Substitutions in a minibinder against a C1q domain

An arginine stood among the tyrosines and phenylalanines of a mostly uncharged β-sheet on the target, a C1q domain-containing protein from Cypriniformes. An 80-residue minibinder was modelled against this site with two helices, a loop and a short strand. All structures and effects came from computation, not from experiment.

Target sequence: MFIAQKIAFSAGLLACGSGHTGPVDYKKTLEYKKVISNIGNAYDPDTGVFTAPVKGVYYFRFYAHSHSGNQMGVSLLKNTQVQVSVYFWKPTTNGNASNGVVLTLEPGDRVYTELWENCWVFDNERSYTSFSGFMIFPL

Starting binder sequence: SQKEETIKNLIILLIILLKEAYDDYKNFKDYKKKDDDPDEEVFVVYVDLMKMSDDEVFSFFIGLALANFLAALKLFLDSQ

Each design was made from, and compared with, the best binder so far, called the incumbent.

The first design, F43→I, changed a strand residue that packed against target Y87 and hydrogen-bonded to it, backbone to backbone. Here the substitution lowered predicted binding. Isoleucine only grazed Y87, and the backbone bond vanished, as did that between binder E41 and target W89. Looser strand pairing probably explained the loss.

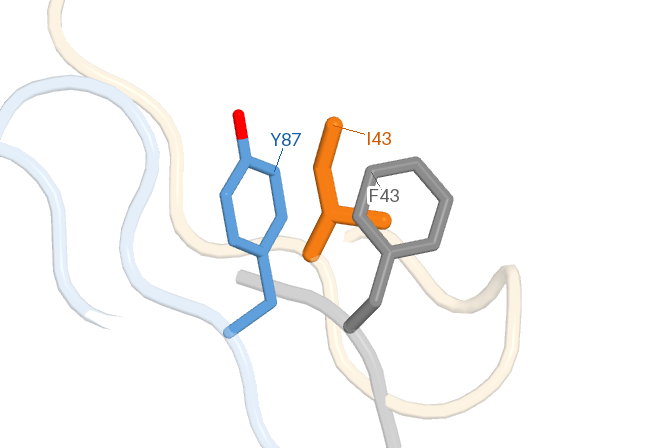
F43→I beside target Y87, with the old side chain gray, the new one orange and target residues blue. Here and below, any dashes link polar atoms that lie close in one sampled model; the text counts only contacts that most of the models share.

In K34→V/L75→Y, the loop lysine had rested on target T93 and the second-helix leucine on target V57. The pair compromised computed affinity. Both contacts survived and tyrosine also reached target V102, but binder Y31 lost its packing on target F88, N94 and G95. That may have been the cost, though neither substitution could be blamed alone.

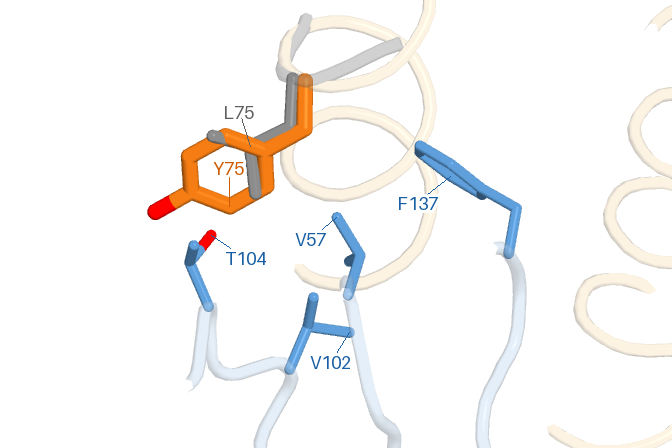
L75→Y with target V57, V102, T104 and F137.

D36→K reversed the charge of a loop residue with no consistent target contact. Carrying it, the binder was improved in predicted binding and became the incumbent. Lysine only brushed target T92, and binder D35 lost contacts there, so direct interactions did not explain the gain. A positive charge may have eased repulsion within this acidic loop.

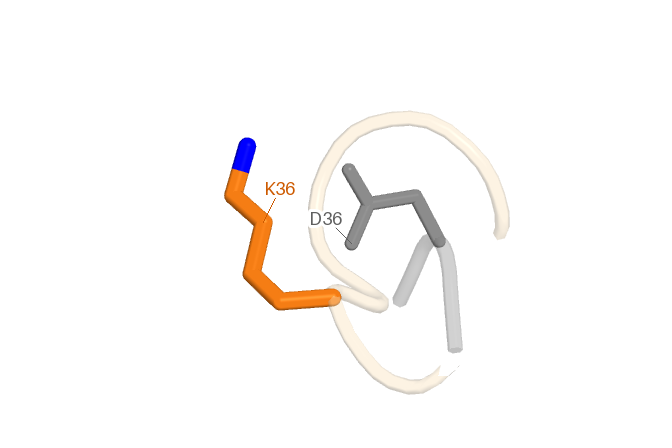
D36→K, with no target residue near enough to be drawn.

E40→Y replaced a loop glutamate lying against target K90 and P91. Modelled binding deteriorated. Tyrosine kept only K90, while binder Y31 left target F88 and binder V45 lost its backbone bond to target S85. The bulky ring may have unsettled the loop and adjoining strand.

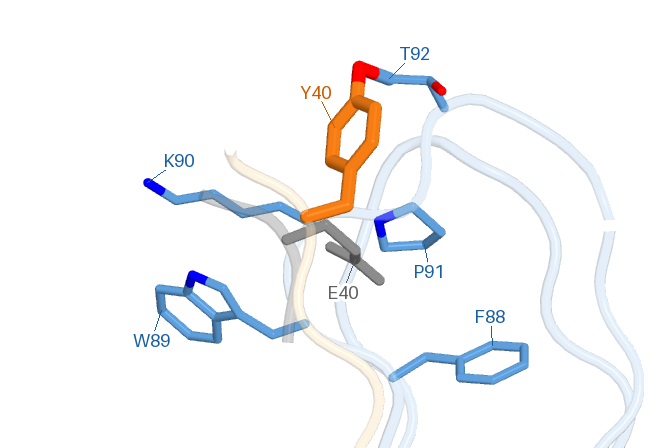
E40→Y with target F88, W89, K90, P91 and T92.

E40→A shortened the same glutamate beside target K90 and P91. The prediction was essentially unchanged from the incumbent. Alanine scarcely reached target W89 and K90, but binder D35 regained its contacts with target T92, perhaps compensating. As with every tie, the incumbent stayed.

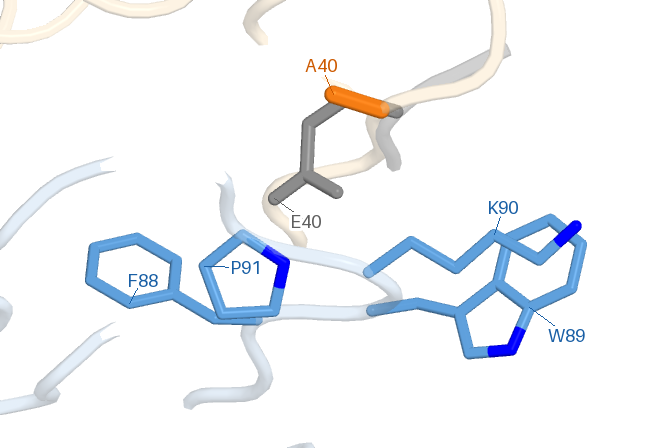
E40→A with target F88, W89, K90 and P91.

Q2→R altered the start of the first helix, where glutamine leaned on target P138. With it, the modelled complex seemed about as tightly bound. Arginine made only glancing contact with P138, and binder K34 gained a hydrogen bond to the backbone of target N94. This peripheral packing probably mattered little.

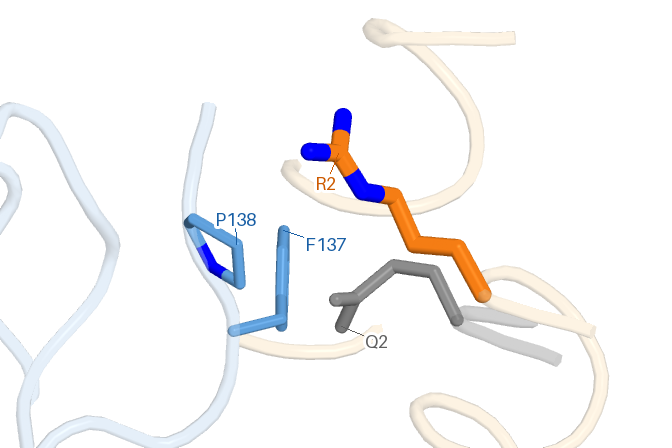
Q2→R with target F137 and P138.

F76→V removed a second-helix ring that packed against target F137. Here the substitution sharply lowered predicted binding. Valine still touched F137, but binder Q2 and L10 lost target P138 and I136, respectively. The larger aromatic side chain likely helped seat both helices at this end of the site.

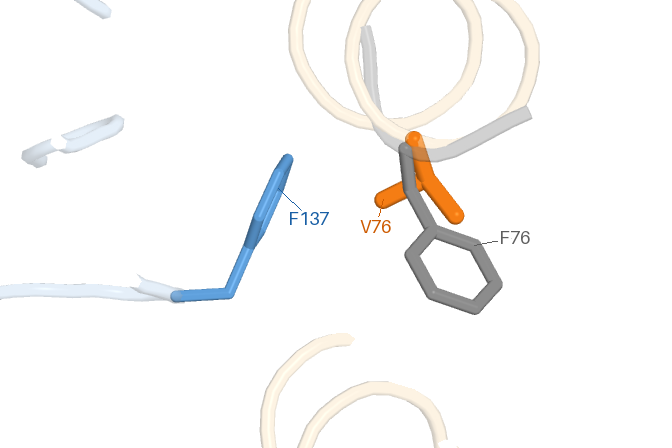
F76→V with target F137.

D24→Y replaced a first-helix aspartate that formed a salt bridge with the target's arginine, R61, and a hydrogen bond with target S98. The substitution severely compromised computed affinity. Tyrosine hydrogen-bonded to R61 and the S98 backbone, but the binder shifted, and its Y31 and K34 lost packing. Hydrogen bonds from a bulky, neutral ring were apparently a poor exchange for a compact charge pair.

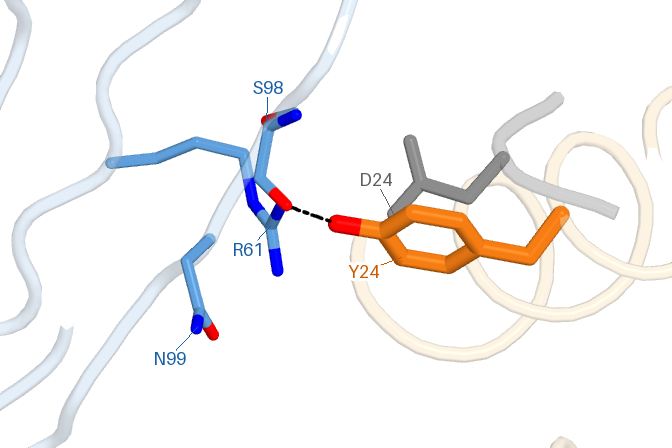
D24→Y with target R61, S98 and N99.

N27→S/F43→V changed a first-helix asparagine that grazed target N96 and the phenylalanine paired with target Y87. Carrying both, the binder was about unchanged in predicted binding. Both contacts persisted, including the backbone bond, although binder V45 lost its bond to target S85. Since valine is β-branched like isoleucine, branching alone seemed unlikely to explain the earlier loss at position 43.

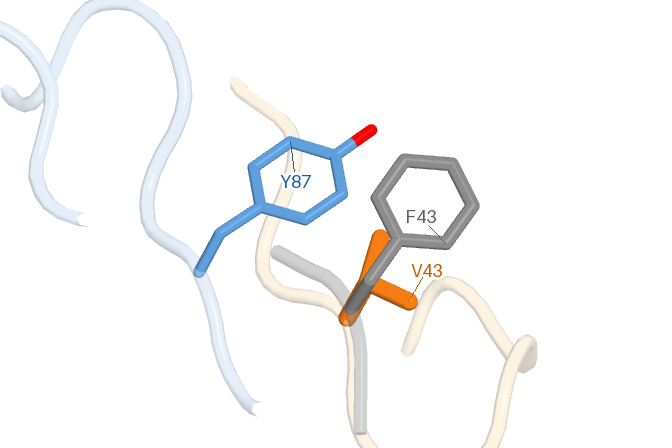
F43→V with target Y87.

In E41→K/L75→I, the strand glutamate had paired with and packed against target W89, while the leucine touched target V57. Predicted binding improved, and both substitutions joined the incumbent. Lysine preserved the W89 contacts, and isoleucine added target F137 and L139. Elsewhere, binder K34 gained a hydrogen bond while L10 and V45 lost contacts. Broader hydrophobic packing was a plausible cause, but the charge reversal could also have contributed.

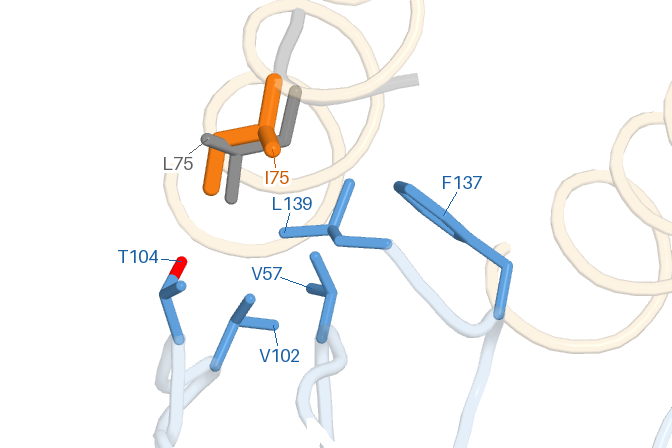
L75→I with target V57, V102, T104, F137 and L139.

T6→I exchanged a first-helix threonine resting on target F137. Binding was predicted to be level with the incumbent. Isoleucine kept that contact, while binder N68 gained packing on target V101 and binder A72 lost target V102. Extra hydrophobicity here apparently offered little.

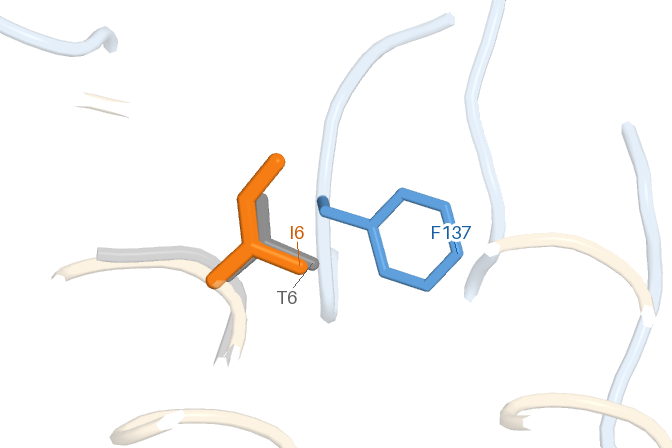
T6→I with target F137.

V45→N changed a residue just beyond the binder's strand, where valine only skimmed target S85 and N99. With it, the modelled complex seemed far more tightly bound, and this design became the incumbent. Asparagine packed against target V84, restored backbone pairing with S85, and hydrogen-bonded to both the S85 backbone and N99. Its amide probably fastened the end of the strand by satisfying polar groups that valine could not.

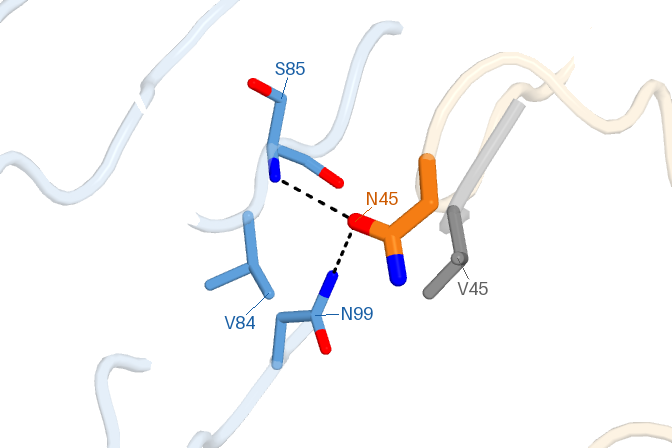
V45→N with target V84, S85 and N99.

L13→F enlarged a first-helix residue nestled against target Y59 and I136. The substitution left computed affinity about the same. Phenylalanine kept those partners and added target V102 and F134. The wider contact brought no clear benefit, suggesting that leucine already covered this patch adequately.

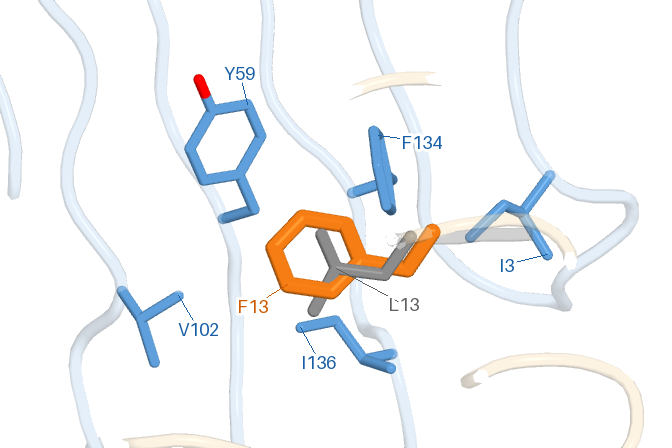
L13→F with target I3, Y59, V102, F134 and I136.

F43→Y added a hydroxyl to the ring lying on target Y87. Predicted binding remained comparable. Tyrosine retained the packing and backbone bond, and binder D39 gained a salt bridge with target K90. The hydroxyl itself found no partner, which may explain its neutrality.

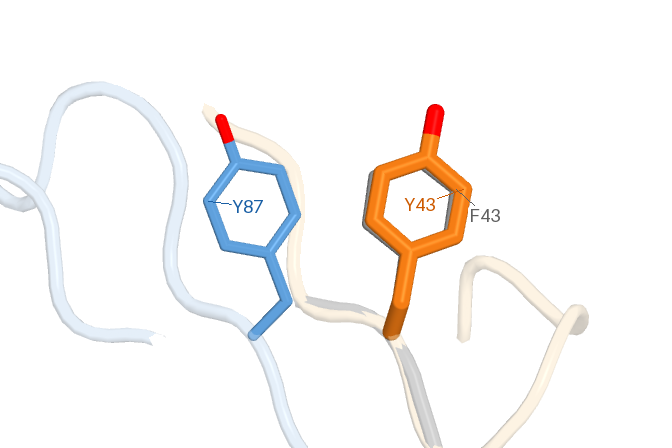
F43→Y with target Y87.

E40→S trimmed a glutamate that by now packed along target K90, P91 and T92 and hydrogen-bonded to T92. The prediction roughly matched the incumbent. Serine bonded to the K90 backbone instead. Binder D35 and D37 picked up contacts with T92 as binder K34 and K36 lost hydrogen bonds, so the loop seemed able to trade one arrangement for another.

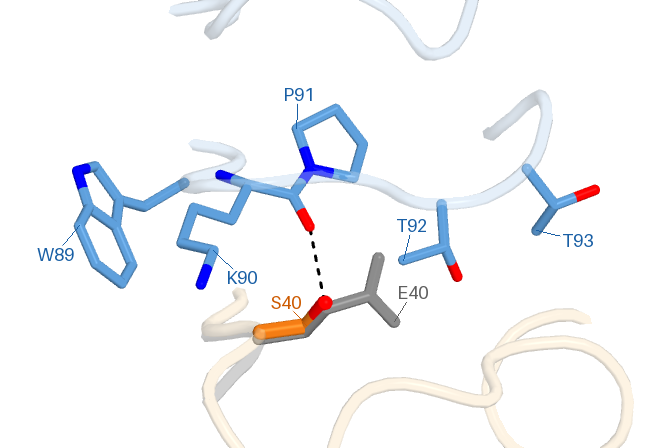
E40→S with target W89, K90, P91, T92 and T93.

F43→E put an acid in place of the ring against target Y87. Here the substitution kept predicted binding steady. Glutamate maintained both the backbone bond and the packing, suggesting that strand pairing mattered more than aromatic character.

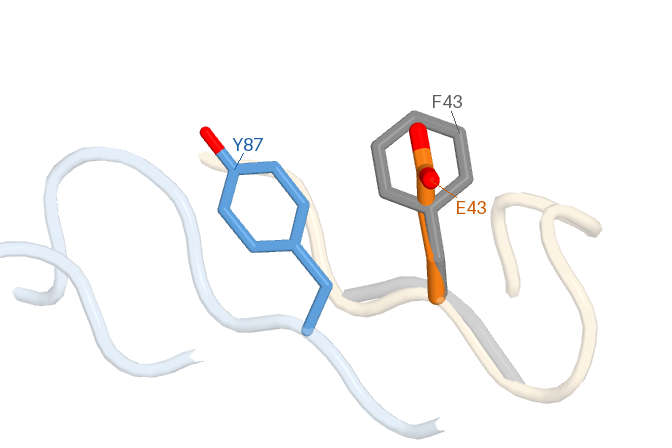
F43→E with target Y87.

F43→M/Y46→G changed the same partner of target Y87, along with a loop tyrosine at the fringe of target W116. The pair spared computed affinity. Methionine preserved the pairing and packing, while glycine lightly touched target S85. Neither ring appeared essential in this design.

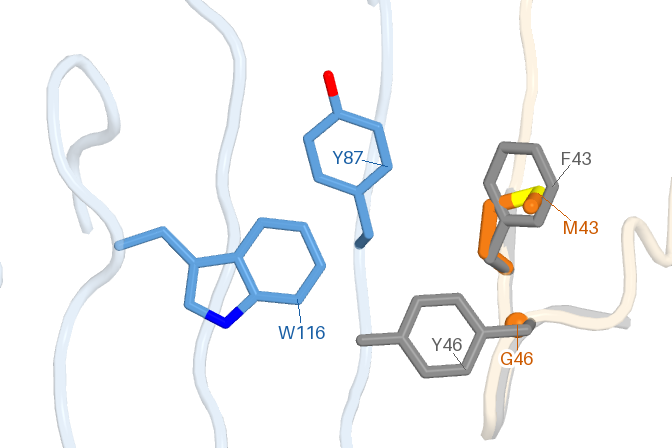
F43→M/Y46→G with target Y87 and W116.

In E20→M/K41→W, the first-helix glutamate had formed a salt bridge with target R61 and a hydrogen bond with target Y59, while the lysine paired with target W89. Carrying both, the binder was impaired in predicted binding. Tryptophan kept the W89 contacts, but methionine merely packed against R61. The lost polar interactions were the likelier cause, although the substitutions were not tested separately.

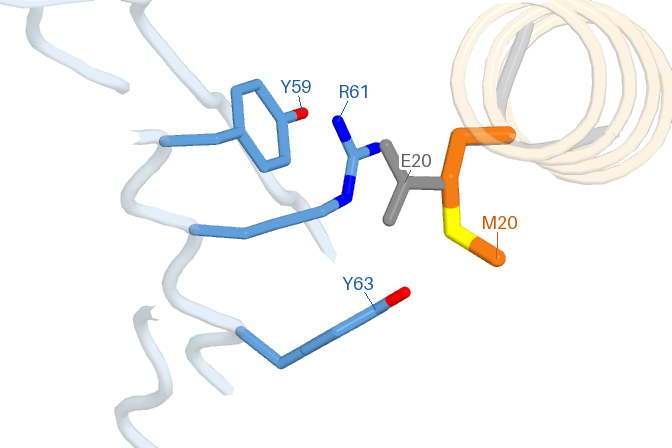
E20→M with target Y59, R61 and Y63.

The best design overall carried D36→K/E41→K/V45→N/L75→I. It had a confidently modelled interface and was predicted to bind far better than the starting binder.

Final binder sequence: SQKEETIKNLIILLIILLKEAYDDYKNFKDYKKKDKDPDEKVFVNYVDLMKMSDDEVFSFFIGLALANFLAALKIFLDSQ

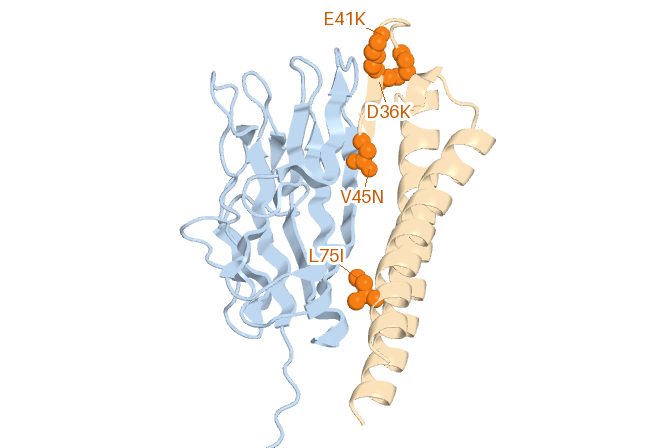
The whole final complex, with the target pale blue, the binder pale orange and side chains that differ from the start as orange spheres.

The predictions favored a binder that met each part of this site with matching chemistry. Acids at binder positions 20 and 24 engaged target R61, beside hydrophobic residues at 13, 16 and 17 that covered target Y59, F134 and I136. Around target F137, the preferred binder had a large aromatic residue at 76 and isoleucine at 75, the latter tested only together with lysine at 41. Along the target's strand, binder positions 41 and 43 supplied backbone pairing, and asparagine at 45 extended it with side-chain hydrogen bonds, giving the largest predicted gain. In the binder's loop, lysine was preferred to aspartate at 36.

Binder position 43 accepted varied side chains provided the pairing held, position 40 accepted small ones, and added hydrophobic bulk at 6 or 13 made little difference. The predictions argued against shrinking 76, placing tyrosine at 24 or 40, using isoleucine at 43, or giving up the salt bridges to the target's arginine.